Student: The target is a lipocalin family protein from Hymenobacter: MKQLEGTWLNSHEENAGDTLVYRPNTYRFPPARGRTGFAFKEYGRFEQFDIAPTDGLAGRPGTWVIEGNSLNKVRIHLNEGPEPDYDLEVISLKNKILKLRKLPVEKSR

The starting design is an 82-residue minibinder: DSEKIRIVKKAVKSGKESPKQLASLAKSQGMTEQDDYDLFLSMLEDIDDETEGAEDPDAEYQRRYRSALSRMNKILDEFRAQ

The two are predicted to dock like this:
Amino acid sequence: MKQLEGTWLNSHEENAGDTLVYRPNTYRFPPARGRTGFAFKEYGRFEQFDIAPTDGLAGRPGTWVIEGNSLNKVRIHLNEGPEPDYDLEVISLKNKILKLRKLPVEKSR
Amino acid sequence: DSEKIRIVKKAVKSGKESPKQLASLAKSQGMTEQDDYDLFLSMLEDIDDETEGAEDPDAEYQRRYRSALSRMNKILDEFRAQ
């Protein structure tokens, strides 16, 4: 939790294939109209940030849980909206750079 | 908070304890599943530091990442069973 504390914004310039790169919101990003992102919070709370038509970030609350028996995956559920649940797979966490893969929820193994 | 993670991480890295023993230690320290997740992330930070000087740092990081994940998943499994 402490390593993921705060707001992470997508550094789309650094994305590679299906690997998404996130940096803290304190990072000096190049100018952009807006950036998607998220926050892991205590007690399994999650917030997804979508690019709003306005200048501000629009947080969408949800929950996160550890997926099955794998500590490198968390399952995200947004409290409202049409989106299905999805998994975030941690690829690496190095020097305040978080690399993830967003996966659809698979049917039972 | 961080002290319990430090204690359990030291035990994990020592290699002397089984997953069942490590899960029991984590429970005795009051760790939650979120703390287990934070422990795993803390191990990734250590792996980053430890592989910096390796012959092939990226390959060594991924090798150690997979090993740490496998071990931590066994500990999580035992943690949930207790």

How does it sit?

Tutor: All structures and binding outcomes here are computed, and none is measured. Binder helices 3 and 4 lie against target strands and loops. The binder's Tyr37 meets a hydrophobic patch, while its Phe40, Leu69, Met72 and Leu76 gather around target Leu71. Binder Arg80 hydrogen-bonds to the same loop, and binder Asp58 forms a salt bridge with target Lys94.

Student: What does p.Tyr37Phe do?

Tutor: Predicted affinity is much higher, making this the baseline. The ring keeps target Leu4, Trp64, Ile66, Leu71 and Val74 as neighbours and adds Val90. Removing the hydroxyl probably avoids burying a polar group in a greasy pocket.

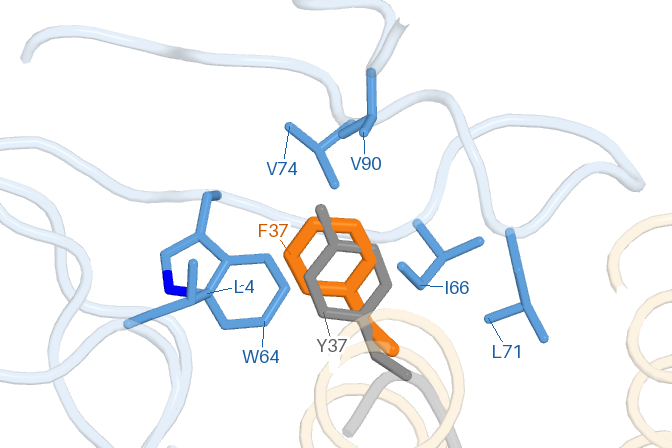
Mutation p.Tyr37Phe, with the old side chain gray, the new one orange, and target residues including Trp64, Leu71 and Val90 blue. The close-ups each come from a single predicted structure, whose polar contacts are dashed; the description keeps to bonds found in a majority of the models.

Student: And p.Tyr65Val, in helix 4?

Tutor: It is predicted to be tolerated, and the baseline stays. Tyrosine touches target Ile91 and hydrogen-bonds to Asn72 and the Val90 backbone. Valine holds none of these, so they apparently bring little net benefit.

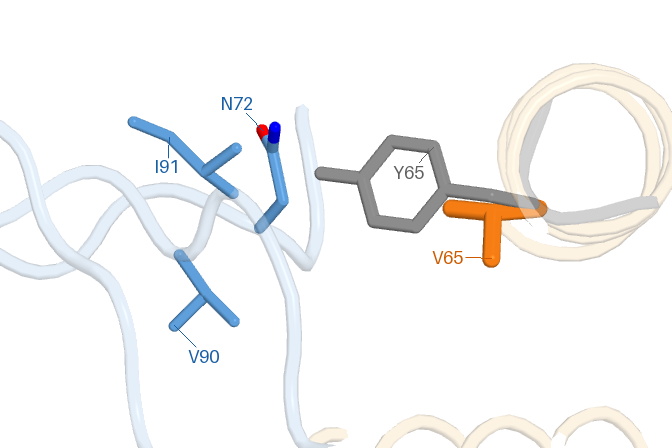
Mutation p.Tyr65Val beside target Asn72, Val90 and Ile91.

Student: What about p.Arg80Thr, further along that helix?

Tutor: The predicted effect is strongly negative. Arginine hydrogen-bonds to the target backbone at Ile66 and Gly68, which threonine seems too short to reach. Binder Phe37 also loses target Val90.

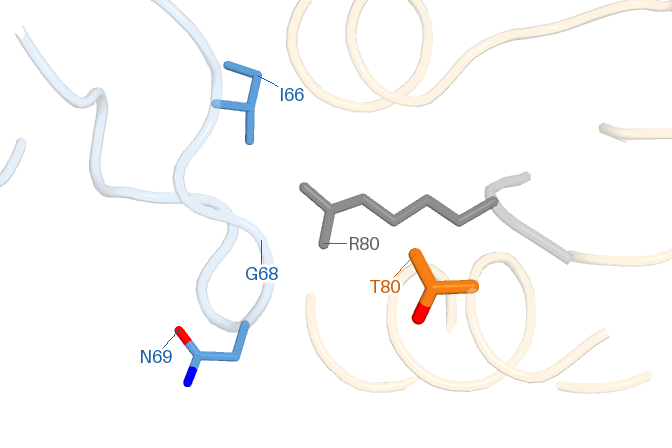
Mutation p.Arg80Thr with target Ile66, Gly68 and Asn69.

Student: How does p.Asp48Gly/p.Tyr65Phe fare?

Tutor: It outperforms the baseline in silico, and both mutations carry forward. In helix 3, Gly48 gives up aspartate's hydrogen bond to the target's Asn95 backbone and most of its contact with Lys94. Binder Phe65 loses tyrosine's hydrogen bonds but, unlike valine, stays against target Ile91. A nonpolar ring may suit that strand, though neither mutation can be credited alone.

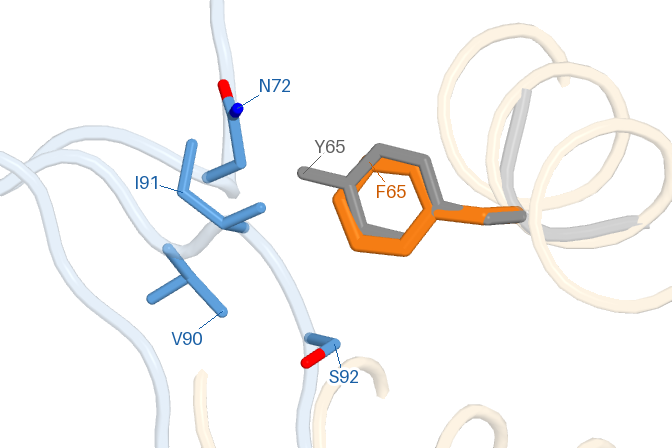
Mutation p.Tyr65Phe with target Asn72, Val90, Ile91 and Ser92.

Student: What happens with p.Asp1Ser, at the binder's N terminus?

Tutor: Predicted affinity is essentially unchanged, so Asp1 stays. Serine removes a negative charge near target Glu42 and only grazes Lys2. Any repulsion there appears unimportant.

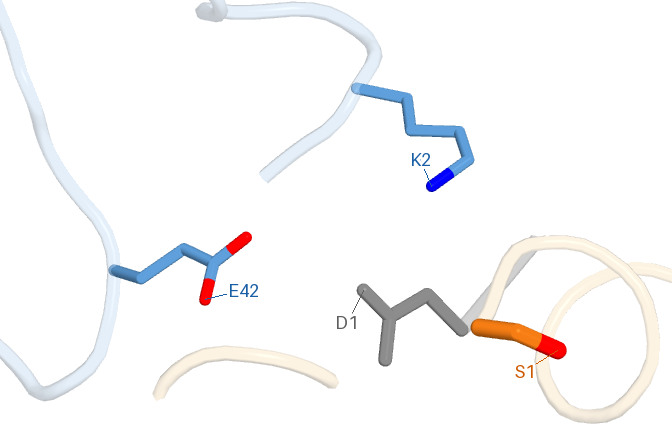
Mutation p.Asp1Ser near target Lys2 and Glu42.

Student: And p.Phe40Leu/p.Met72Phe, in helices 3 and 4?

Tutor: That pair is predicted to be severely damaging. Both original residues rest on target Leu71, and binder Phe40 also meets target Asn72. The variant cannot be placed reliably, so its contacts are unknown. Shrinking one side chain while enlarging the other may spoil the fit around that leucine.

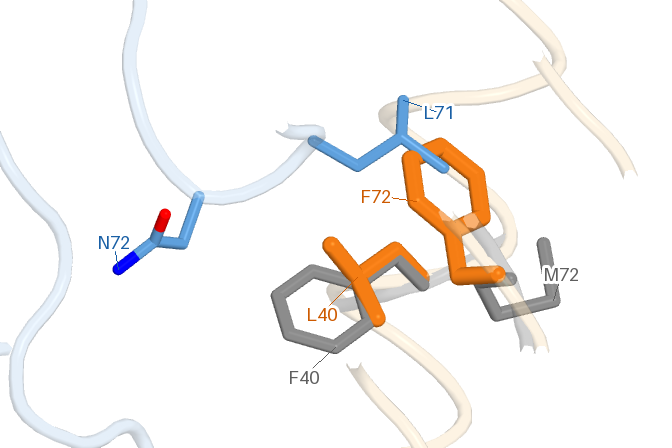
Variant p.Phe40Leu/p.Met72Phe laid onto the earlier design's pose, with target Leu71 and Asn72.

Student: What of p.Phe37Ala/p.Arg80Val?

Tutor: It is far inferior by the score. Neither new residue keeps a lasting contact, so the ring in the hydrophobic pocket and arginine's backbone hydrogen bonds both disappear. Replacing Arg80 alone is already costly, which leaves alanine's share uncertain.

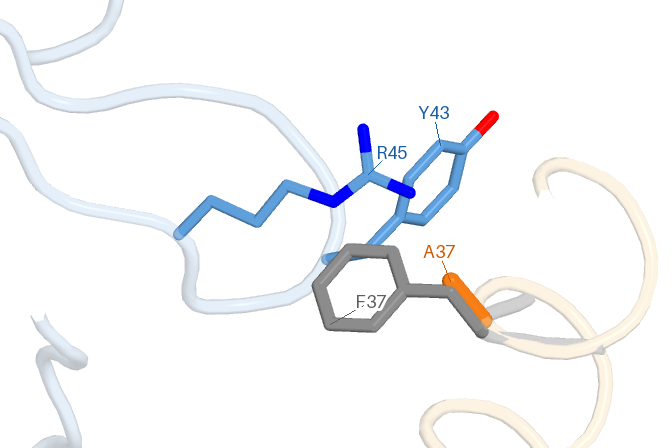
Mutation p.Phe37Ala, with the old binder laid onto the new pose, near target Tyr43 and Arg45.

Student: How about p.Gln34Met/p.Phe37Trp, both in helix 3?

Tutor: This variant underperforms in silico. Methionine keeps glutamine's contacts with target Gly44 and Trp64 and adds Tyr43. Tryptophan gains target Phe40 and a hydrogen bond to the Leu71 backbone, but loses Met1 and Val90. Helix 4 also loses hydrogen bonds to target Ser70 and Ile66. The larger ring may nudge the binder out of place, though methionine could contribute.

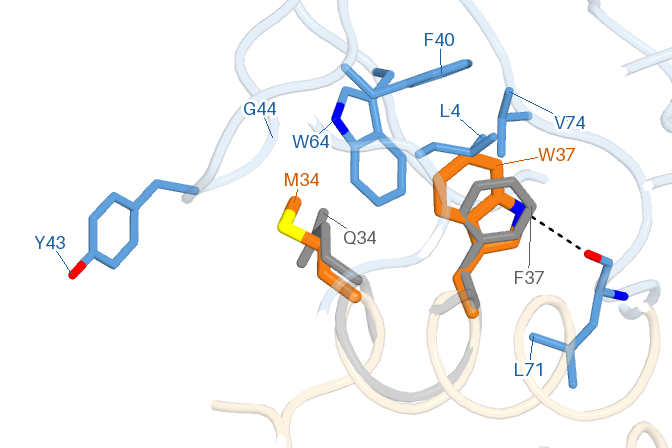
Variant p.Gln34Met/p.Phe37Trp among target Phe40, Tyr43, Trp64 and Leu71.

Student: What does p.Glu17Tyr/p.Asp38Phe do?

Tutor: It is predicted to be advantageous and becomes the baseline. In helix 3, Asp38 touches target Met1 and hydrogen-bonds to the Lys2 and Gln3 backbone. Phenylalanine instead lies against target Leu4, Glu5, Phe40 and Trp64, plausibly extending the hydrophobic interface. Binder loop position 17 has no stable contact before or after, but the two effects are not separated here.

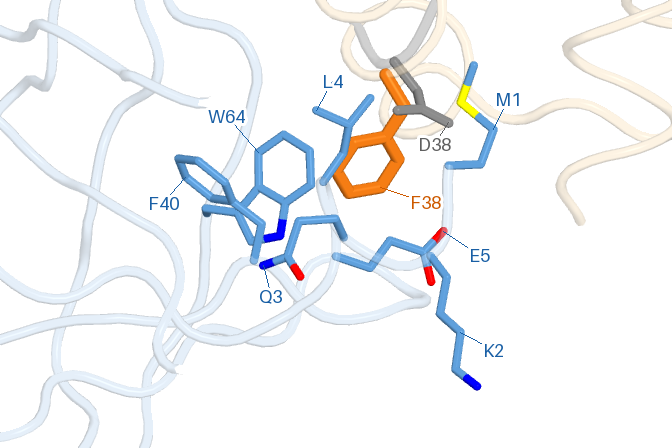
Mutation p.Asp38Phe with target Met1 through Glu5, Phe40 and Trp64.

Student: And p.Ile5Leu/p.Asp36Val?

Tutor: The predicted effect is neutral, and neither is kept. In helix 1, leucine loses isoleucine's contact with target Met1. In helix 3, valine settles against target Leu71, which aspartate only brushes. These changes may cancel, or both may be minor.

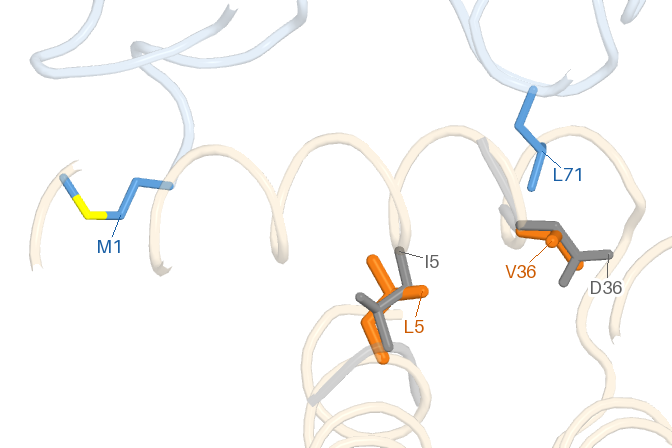
Variant p.Ile5Leu/p.Asp36Val with target Met1 and Leu71.

Student: What about p.Tyr17Ser/p.Asp36Leu?

Tutor: It is level with the baseline by the score and is not adopted. Binder position 17 remains off the interface. Leucine, like valine, reaches target Leu71, suggesting that extra coverage from position 36 adds little.

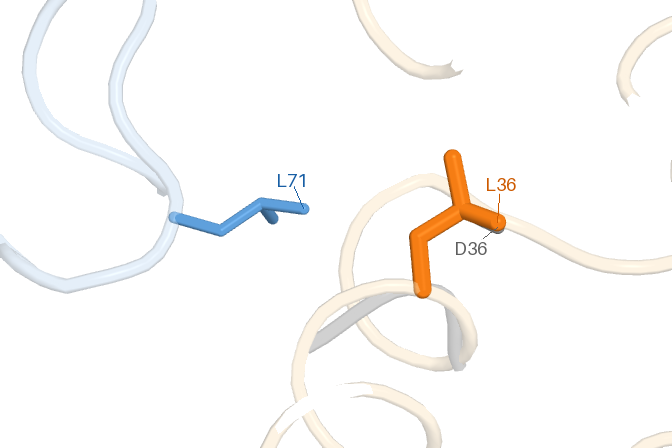
Mutation p.Asp36Leu beside target Leu71.

Student: And p.Tyr17Pro by itself?

Tutor: Proline is predicted to be tolerated, with no change of baseline. Neither residue engages the target. Since tyrosine seems dispensable here, binder Phe38 is the likelier source of their joint gain.

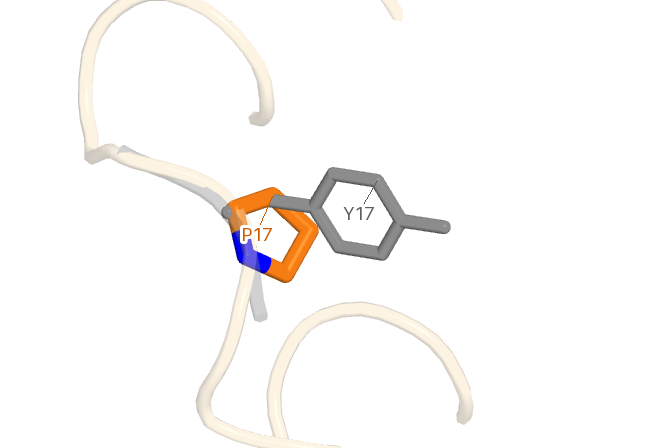
Mutation p.Tyr17Pro, with no target residue near enough to draw.

Student: How does p.Glu33Asp/p.Asp77Gln compare?

Tutor: It performs about equally in silico, so the baseline holds. Before and after, position 33 in helix 3 only skims target Ile66, as position 77 in helix 4 does target Asn69. Both look peripheral.

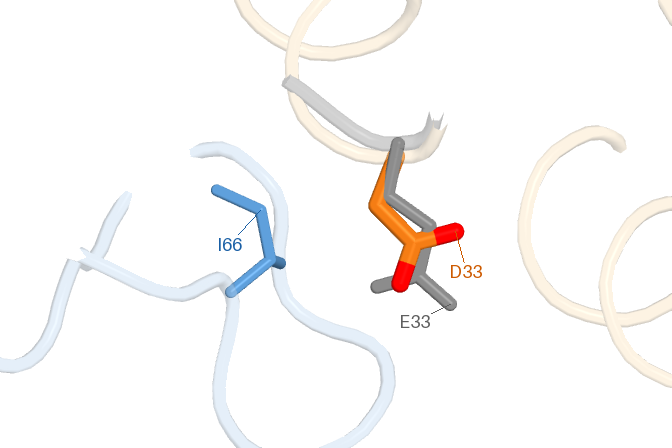
Mutation p.Glu33Asp near target Ile66.

Student: What happens with p.Ser28Lys/p.Asp77Ala?

Tutor: Predicted affinity hardly moves, and neither carries forward. Position 28 in helix 2 has no persistent target contact with either side chain. Alanine drops aspartate's faint touch on target Asn69, apparently at little cost.

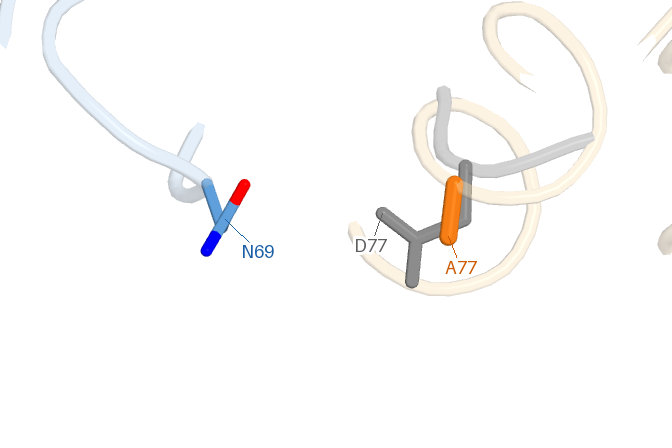
Mutation p.Asp77Ala near target Asn69.

Student: And p.Ile5Asn/p.Phe38Ile?

Tutor: The pair is predicted to be tolerated, leaving the baseline in place. Asparagine still meets target Met1. Isoleucine at binder position 38 loses target Phe40 but retains Leu4, Glu5 and Trp64, so a hydrophobic side chain may suffice without being aromatic.

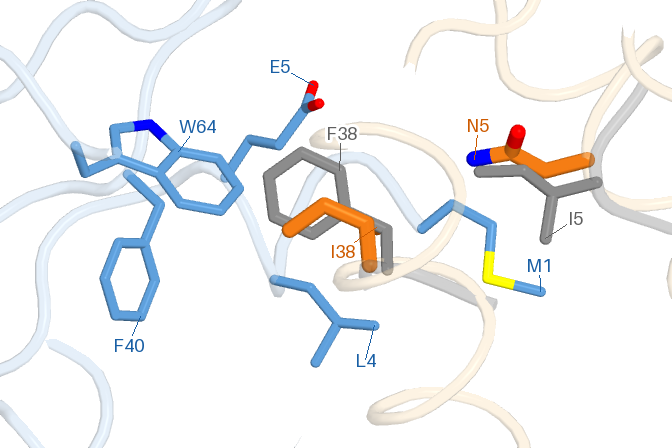
Variant p.Ile5Asn/p.Phe38Ile with target Met1, Leu4, Glu5, Phe40 and Trp64.

Student: What does p.Gln34Thr/p.Phe38Glu do?

Tutor: Predicted affinity is much lower. Threonine trades target Gly44 for Tyr43 while keeping Trp64. Glutamate retains only target Leu4 among phenylalanine's partners, and binder Ser2 and Ile5 let go of target Met1. A carboxylate probably suits this largely hydrophobic patch poorly, although threonine may share the blame.

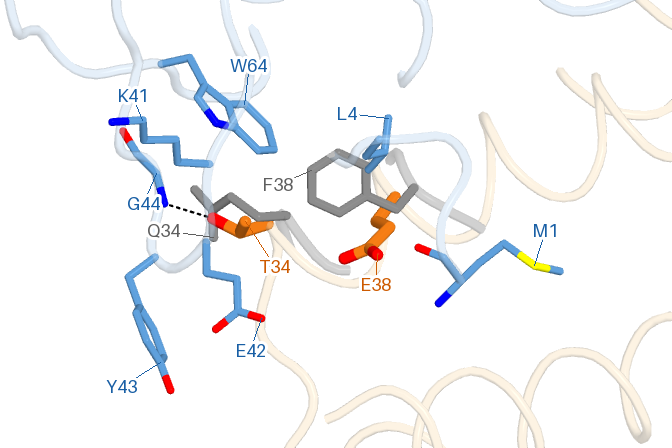
Variant p.Gln34Thr/p.Phe38Glu with target residues including Met1, Leu4, Tyr43 and Trp64.

Student: And p.Tyr61Phe, in helix 4?

Tutor: The predicted effect is negligible, so tyrosine stays. Both rings lie against target Ser92 and Lys94. The hydroxyl's hydrogen bond to the target's Leu93 backbone is lost and seems expendable.

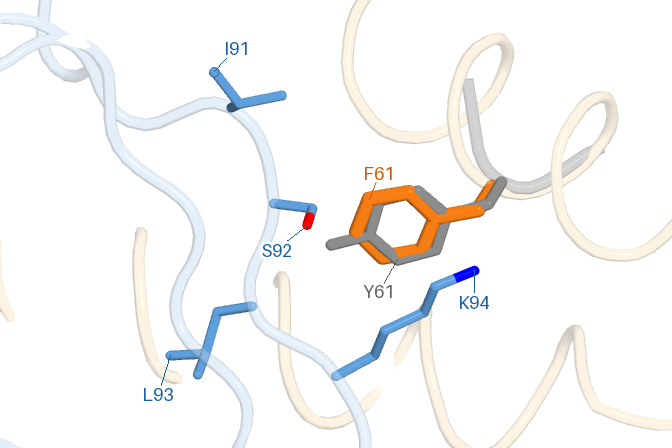
Mutation p.Tyr61Phe along target Ile91, Ser92, Leu93 and Lys94.

Student: Which design ranks highest overall?

Tutor: The one carrying p.Glu17Tyr/p.Tyr37Phe/p.Asp38Phe/p.Asp48Gly/p.Tyr65Phe, which is far superior to the start by the score: DSEKIRIVKKAVKSGKYSPKQLASLAKSQGMTEQDDFFLFLSMLEDIGDETEGAEDPDAEYQRRFRSALSRMNKILDEFRAQ

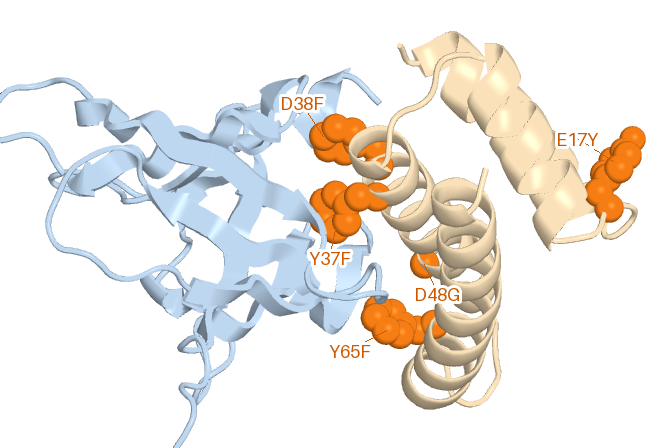
The final complex, target pale blue and binder pale orange, with side chains that differ from the start as orange spheres.

Student: What does this target want from a binder?

Tutor: The predictions favor a hydrophobic face on helix 3. That means phenylalanine at binder position 37, in the pocket lined by target Trp64, Ile66, Leu71, Val74 and Val90, with phenylalanine or isoleucine beside it at 38. They also favor keeping binder Phe40 and Met72 around target Leu71, and binder Arg80 reaching the target backbone near Gly68. Rings at binder positions 61 and 65 cover the target strand from Val90 to Lys94, but their hydroxyls look optional, and 65 tolerates valine. Binder positions 1, 5, 17, 28, 33, 36 and 77 appear permissive for the substitutions tried.

The predictions argue against tyrosine at 37 and a short side chain at 80. With less certainty, because these mutations come in pairs, they also discourage alanine or tryptophan at 37, glutamate at 38, and reshaping 40 and 72 together.